The target is a glyoxalase-like domain-containing protein from Pseudomonadota.

Target sequence: MSPLPLPSAVVFAKDVARLAAFYEAVAGLVARERAADHVVLETPGFQLVVHGLPKRVAAAIEIGVPPRVREDVPIKLALPVASIAEARRQAAALGGRIAPPARAWEARGFRACDGHDPEGNVFQVRETAGG

Starting minibinder sequence: SRELDRLERRLLRRIREHVRRFLRETGADPEESGQYSYVFDQIFRQQSDRARARGRSLEEVFEKMARAIERAIAEDEDGDADDAFVRFVELLRR

Folding the sequences together gives this model.
């Protein structure tokens, strides 16, 4: 019996290649498809689609350095990582940020910490607690 | 500052009311609505950052942007969200 489609999220990007590379490095996602207007990234059990904005729409915005964080979005992507400490180093190197260890917390068998990507989208990373 | 951050969030919520009208009145494809919402948010935040850096009013940013959105809605004869959005950008830059 064929498995159901994987759960998925779509994140919109001004710069598809840069945003996809961020999640590949930070969360260890593997690119399963690269097209002109999107990249499909995958981890066991989940797909993240980084989808470009239409060119005329994308041209209307500028992304700052550091980016403006989108704090008031009521949905947050949560990604498993092998190590929050390594993810934090990778995020900083690639134009995003994961909050310092003092902001990390534990629940349901994992340790979690929030961050943002280079375009200011908030996400959470999770590592196995006790590991 | 905290006060400006609170004001900006309040004004952004009001901008989103105009954006909802934009999406409805221009006939935005449901799959495209998230893309437009994202970009409208980013434009408002960008304009607010410029205003803060120059000591200019966030309320004026809101009013100018709201007027441009509503004007683009009113000028949209064919229900084409892409064309209306381009017109909004043109109106905002005047």
């Amino acid at each position: 019996m064929s498995p159901l489609p994987l759960p998925s999220a779509v994140v919109f990007a001004k710069d598809v290649a840069r945003l996809a590379a961020f999640y590949e490095a930070v969360a260890g996602l593997v690119a399963r498809e690269r097209a002109a207007d999107h990249v499909v990234l995958e981890t066991p059990g989940f797909q993240l689609v980084v989808h470009g904005l239409p060119k005329r729409v994308a041209a209307a915005i500028e992304i700052g350095v550091p980016p403006r964080v989108r704090e008031d979005v009521p949905i947050k992507l949560a990604l498993p990582v092998a190590s929050i400490a390594e993810a934090r180093r990778q995020a900083a190197a690639l134009g995003g940020r994961i909050a310092p260890p003092a902001r990390a917390w534990e629940a349901r068998g994992f340790r979690a910490c929030d961050g943002h990507d280079p375009e200011g989208n908030v996400f959470q990373v999770r590592e196995t607690a006790g590991g | 500052s905290r006060e400006l951050d609170r004001l900006e969030r309040r004004l952004l919520r009001r901008i989103r009311e105009h954006v909802r009208r934009f999406l409805r009145e221009t006939g935005a494809d449901p799959e495209e609505s998230g893309q437009y919402s994202y970009v409208f948010d980013q434009i408002f935040r960008q304009q607010s950052d410029r205003a803060r850096a120059r000591g200019r009013s966030l309320e004026e940013v809101f009013e100018k942007m709201a007027r441009a959105i509503e004007r683009a809605i009113a000028e949209d004869e064919d229900g084409d969200a892409d064309d209306a959005f381009v017109r909004f950008v043109e109106l905002l830059r005047r």

All structures and binding effects described here come from computation, and none has been measured.

## Candidate 1: D49Y

The replacement D49Y, in helix 2 of the binder, is computed to be unfavorable. Neither this candidate nor the starting design can be placed reliably on the target, so no contact explains the result. The starting design remains the parent sequence, against which the next candidate is compared.

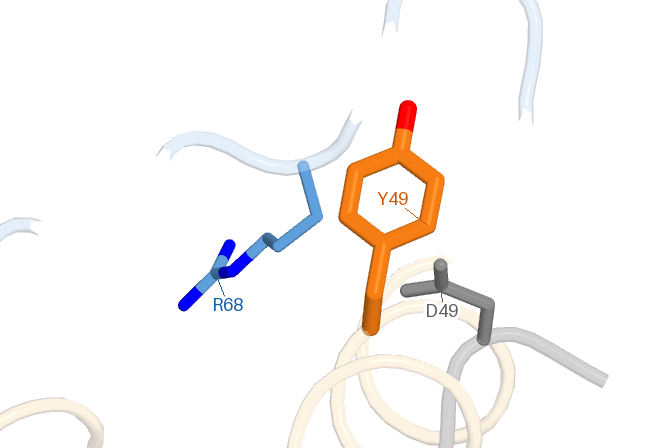
D49Y near target Arg68, with the old side chain in gray, the new one in orange and the target in blue. These views use one predicted model apiece and draw its polar contacts as dashes; the description keeps to bonds found in a majority of the models.

## Candidate 2: Q42K

Predicted binding is essentially unchanged by Q42K. Lysine puts a positive charge in place of a neutral amide on helix 2, but the binder's position stays too uncertain to assign partners to either side chain. The replacement is not kept.

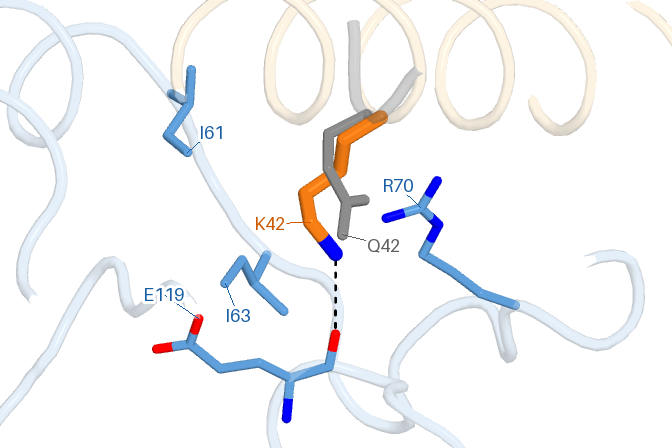
Q42K with target Ile61, Ile63, Arg70 and Glu119.

## Candidate 3: R45Y

With R45Y, also in helix 2, the design is far more likely to bind, by the model. A well-defined complex now appears, in which binder Tyr45 lies against target Arg68 and forms a hydrogen bond to the backbone of target Val69. The original arginine may have been repelled by Arg68, whereas a neutral aromatic ring can rest along that side chain. This candidate becomes the parent sequence.

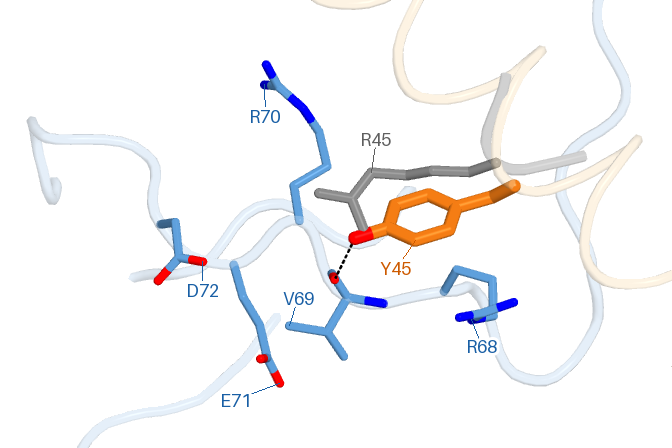
R45Y beside the target loop from Arg68 to Asp72.

## Candidate 4: Q42A

Q42A is expected to reduce affinity. In the parent sequence, Gln42 of helix 2 touches target Ile61 and Ile63 and hydrogen-bonds to the backbone of target Glu119. Alanine retains only the Ile61 contact, which suggests that glutamine's reach and polar tip are useful here. A new backbone hydrogen bond between binder Tyr38 and target Arg70 apparently does not compensate, and Gln42 stays.

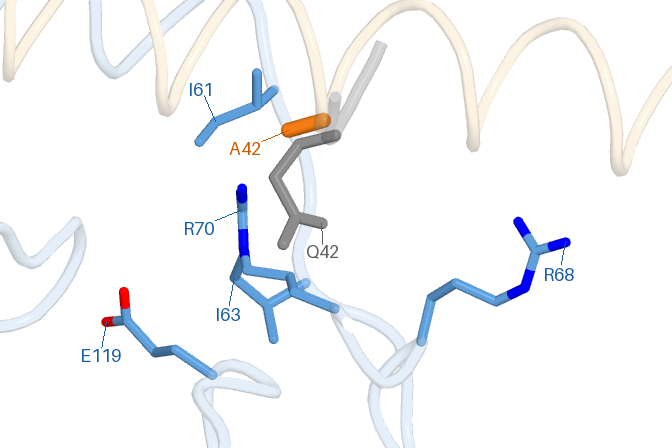
Q42A among target Ile61, Ile63, Arg68, Arg70 and Glu119.

## Candidate 5: L4E

In helix 1, L4E is computed to be neutral. Neither leucine nor glutamate has a persistent contact with the target, which probably explains why so large a change in chemistry matters so little. The parent sequence is retained.

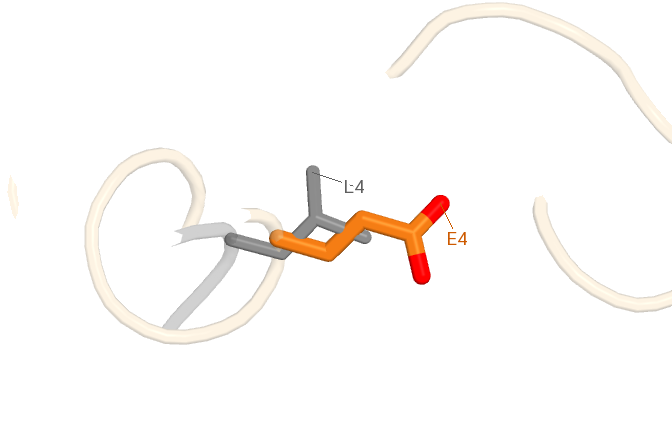
L4E, with no target residue close enough to be drawn.

## Candidate 6: E8D

E8D leaves predicted binding about where it was. Although aspartate is shorter by one methylene group, it preserves the salt bridge from helix 1 to target Arg68. Other contacts are traded without net benefit: binder Asp82 gains a salt bridge to target Arg56, for example, while binder Tyr45 loses its hydrogen bond to target Val69. The binder keeps Glu8.

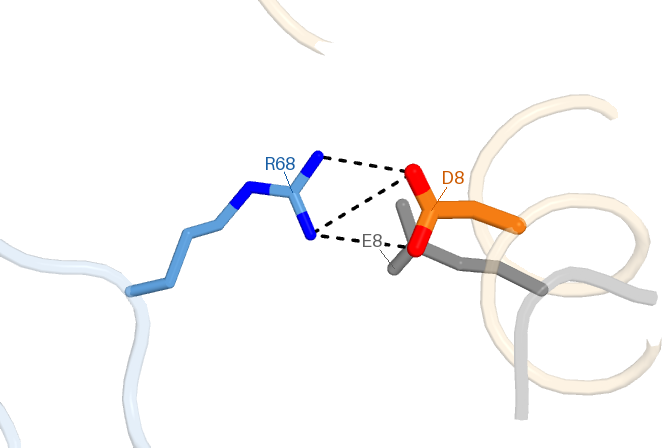
E8D next to target Arg68.

## Candidate 7: R54E

The charge reversal R54E is expected to have little effect on affinity. This position in binder helix 2 has no lasting target partner with either charge. The hydrogen bond from binder Tyr45 to target Val69 again disappears at no evident cost, suggesting that it is not the main source of that tyrosine's benefit. R54E is not carried forward.

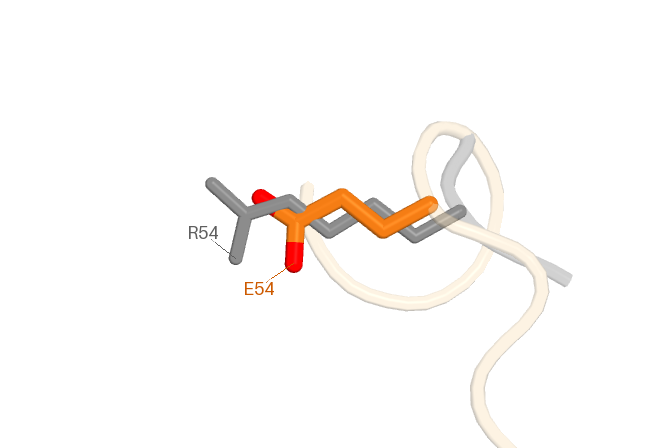
R54E, with no target residue within drawing range.

## Candidate 8: Q35L

Predicted binding is much weaker with Q35L. Glutamine and leucine at this helix 2 position both contact target Phe12, Leu53 and Pro54, so the immediate partners do not explain the decline. Further away, new salt bridges form to target Glu62 and Asp72, but binder Arg9 and Arg16 release target Glu71, and binder Glu31 leaves target Phe12. The branched, nonpolar leucine may seat the binder differently. The parent sequence keeps Gln35.

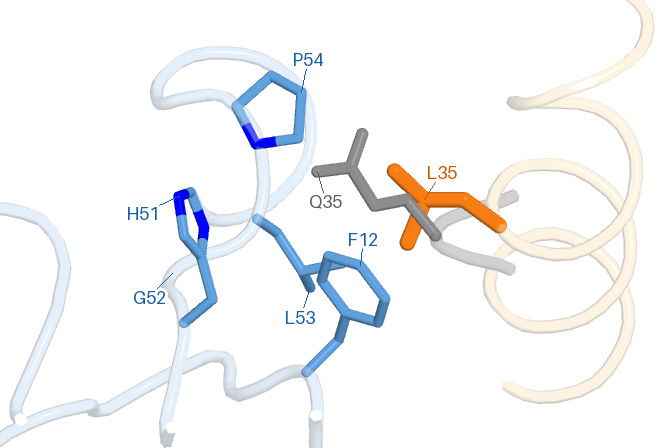
Q35L with target Phe12 and the segment from His51 to Pro54.

## Candidate 9: D82Q

By the model, the D82Q candidate is about as likely to bind as the parent sequence. Asp82, in binder helix 4, only grazes target Arg56, while the longer glutamine rests against both Arg56 and Val57 on the target helix. The added contact may be offset by the loss of a negative charge near the arginine. The replacement is set aside.

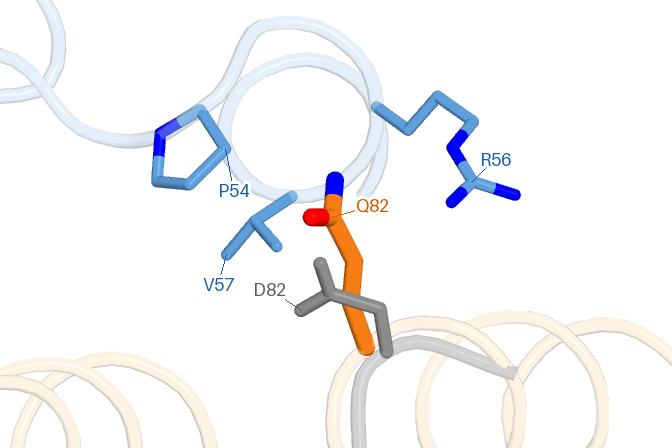
D82Q facing target Pro54, Arg56 and Val57.

## Candidate 10: V39E

V39E is computed to be unfavorable. Val39 of binder helix 2 fits against a hydrophobic patch formed by target Leu53, Val57 and Ile61. Of these, glutamate keeps only Ile61, and it forms a salt bridge with target Arg70. The binder also shifts, and its Glu8 loses the salt bridge to target Arg68. The new ion pair seems a poor substitute for covering the nonpolar patch, and valine is retained.

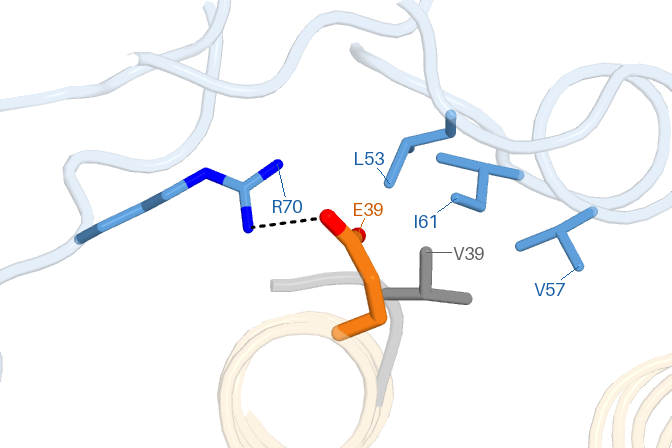
V39E with target Leu53, Val57, Ile61 and Arg70.

## Candidate 11: R13K

No appreciable change in affinity is expected from R13K. Arg13 of binder helix 1 forms a salt bridge with target Asp72, which lysine scarcely reaches. That particular pairing may contribute little, at least while the positive charge is conserved. The parent sequence is unchanged.

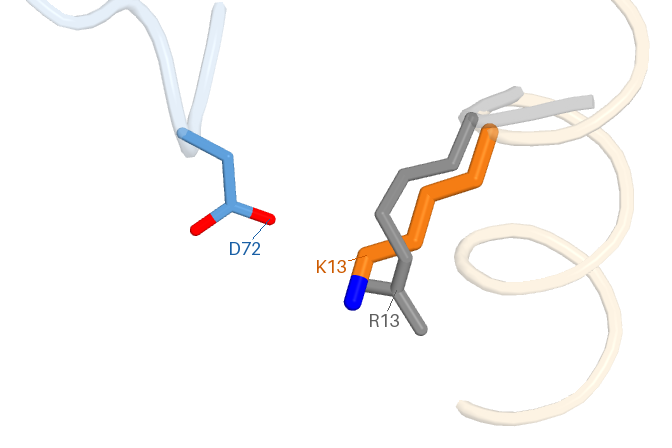
R13K near target Asp72.

## Candidate 12: Y38S

Y38S makes the design far less likely to bind, by the model. From helix 2, binder Tyr38 lies against target Leu53 and Arg70 and hydrogen-bonds to target Glu119. Serine offers only a hydrogen bond to Arg70, and the links from helix 1 to target Glu71 are also lost, despite new contacts with the adjacent Asp72. The ring probably both fills space and carries the hydroxyl to a partner beyond serine's reach. Tyr38 is kept.

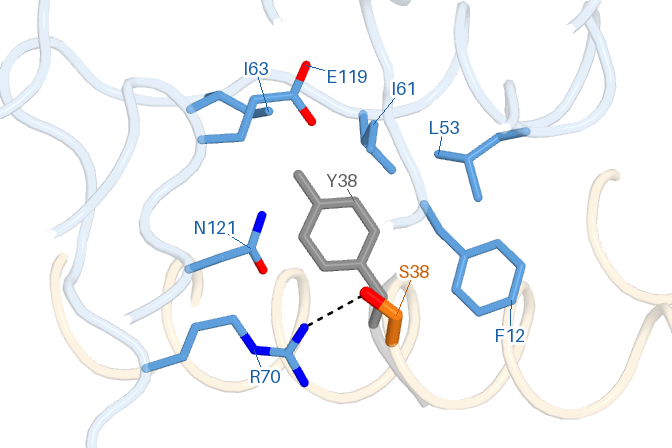
Y38S among target residues including Phe12, Leu53, Arg70 and Glu119.

## Candidate 13: D82E

D82E is expected to enhance affinity. Where aspartate on helix 4 makes only marginal contact with target Arg56, glutamate lies along it and forms a salt bridge. Since the similarly sized glutamine brings no gain, the benefit likely requires length and negative charge together. It comes even though binder Glu31 and Gln35 lose contact with target Phe12 and Pro54, respectively. The parent sequence now carries R45Y+D82E.

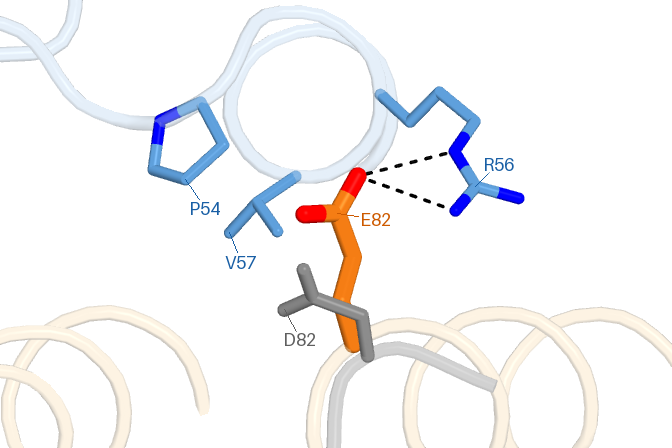
D82E facing target Pro54, Arg56 and Val57.

## Candidate 14: Q42A

When Q42A is made in the new parent sequence, predicted binding is again weaker. Alanine still touches target Ile61 but gives up glutamine's contact with target Ile63 and its hydrogen bond to the backbone of target Glu119. The surrounding rearrangements differ from those in candidate 4, so these shared local losses are the likelier cause. The binder retains Gln42.

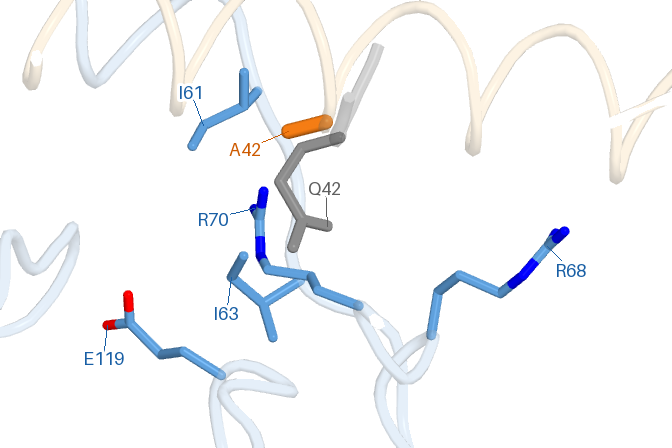
Q42A with target Ile61, Ile63, Arg68, Arg70 and Glu119.

## Candidate 15: F85D

In helix 4, F85D is computed to be strongly unfavorable. Binder Phe85 covers Val57 and Ala60 of the target helix, whereas aspartate merely brushes target Pro54. Binder Tyr36, Ile43 and Glu82 also lose their packing against target Val57, Ile61 and Arg56, respectively. A small, charged side chain presumably cannot cover this nonpolar surface, and the surrounding interface loosens. The replacement is rejected.

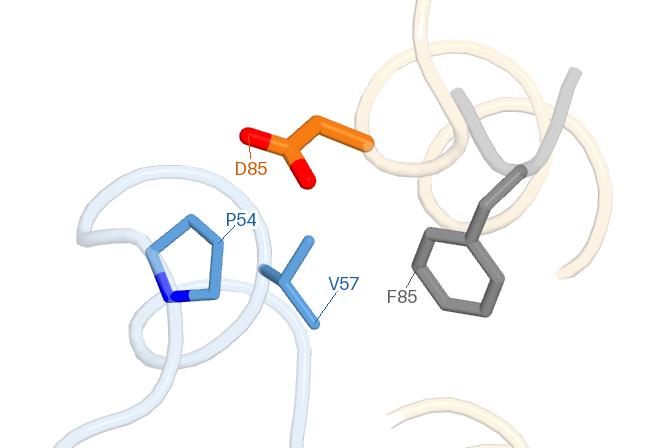
F85D near target Pro54 and Val57, with the old binder superimposed on the new pose.

## Candidate 16: Y36L

Predicted binding is stronger with Y36L. Both side chains contact target Val57 from helix 2, so the direct partner does not explain the gain. Around them, binder Glu31 and Gln35 recover their contacts with target Phe12 and Pro54, and binder Glu82 now also touches Val57. The smaller but still hydrophobic leucine may let its neighbors settle closer to the target. Y36L joins the parent sequence.

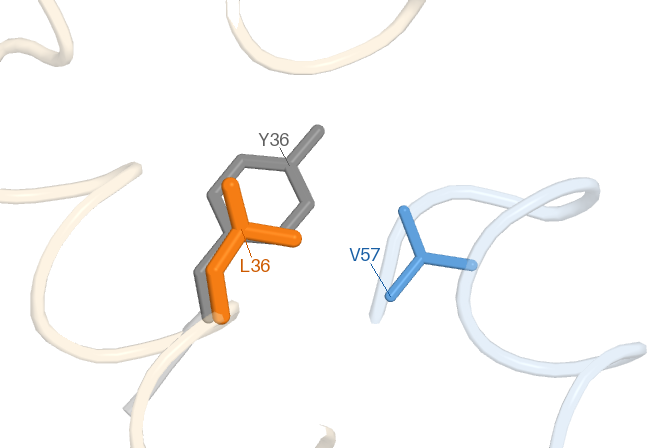
Y36L beside target Val57.

## Candidate 17: E8D

Repeated in this background, E8D is once more computed to be neutral. Either acid on helix 1 forms the salt bridge to target Arg68, so side-chain length appears unimportant here. Added contacts from binder Tyr45 to target Arg70 and from binder Val89 to target Ala60 bring no clear advantage, and Glu8 remains.

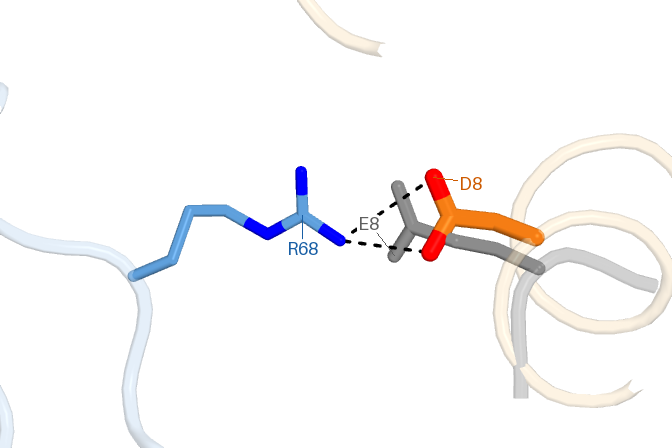
E8D with target Arg68.

## What the target wants from a binder

The best design of the series carries Y36L+R45Y+D82E and, by the model, is far more likely to bind than the starting design.

Final sequence: SRELDRLERRLLRRIREHVRRFLRETGADPEESGQLSYVFDQIFYQQSDRARARGRSLEEVFEKMARAIERAIAEDEDGDAEDAFVRFVELLRR

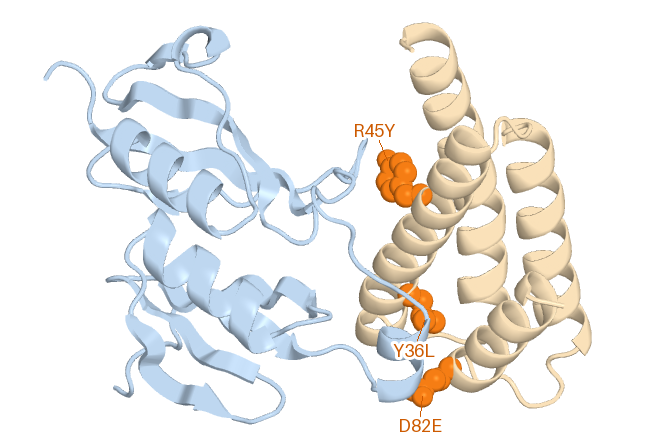
The whole final complex, with the target in pale blue, the binder in pale orange and the side chains changed by Y36L+R45Y+D82E as orange spheres.

The predictions favor a binder that covers the target's hydrophobic patch of Leu53, Val57, Ala60 and Ile61 with nonpolar side chains from helices 2 and 4. On the binder, this means valine at position 39 and phenylalanine at 85, supported by Ile43, with leucine preferred to tyrosine at 36. Beside these, the favored side chains combine packing with a polar group. Binder Tyr38 and Gln42 both hydrogen-bond to target Glu119, and glutamine is much preferred to leucine at binder position 35, although the reason is uncertain.

The target's arginines call for particular partners. Near target Arg68, the predictions strongly favor tyrosine over arginine at binder position 45. At target Arg56, they favor glutamate at binder position 82, which supplies both reach and opposite charge. Other binder positions are more tolerant: either acid serves at 8, arginine or lysine serves at 13, and positions 4 and 54, outside the interface, accept glutamate.

The changes to avoid, by the model, are acids at binder positions 39 and 85, small side chains at 38 and 42, leucine at 35 and arginine at 45. Tyrosine at 49 is also disfavored, though it is tested only in the poorly defined starting complex; in the final design, binder Asp49 forms a salt bridge with target Arg68. Overall, the predictions favor a new polar contact only when the hydrophobic center of the interface stays covered.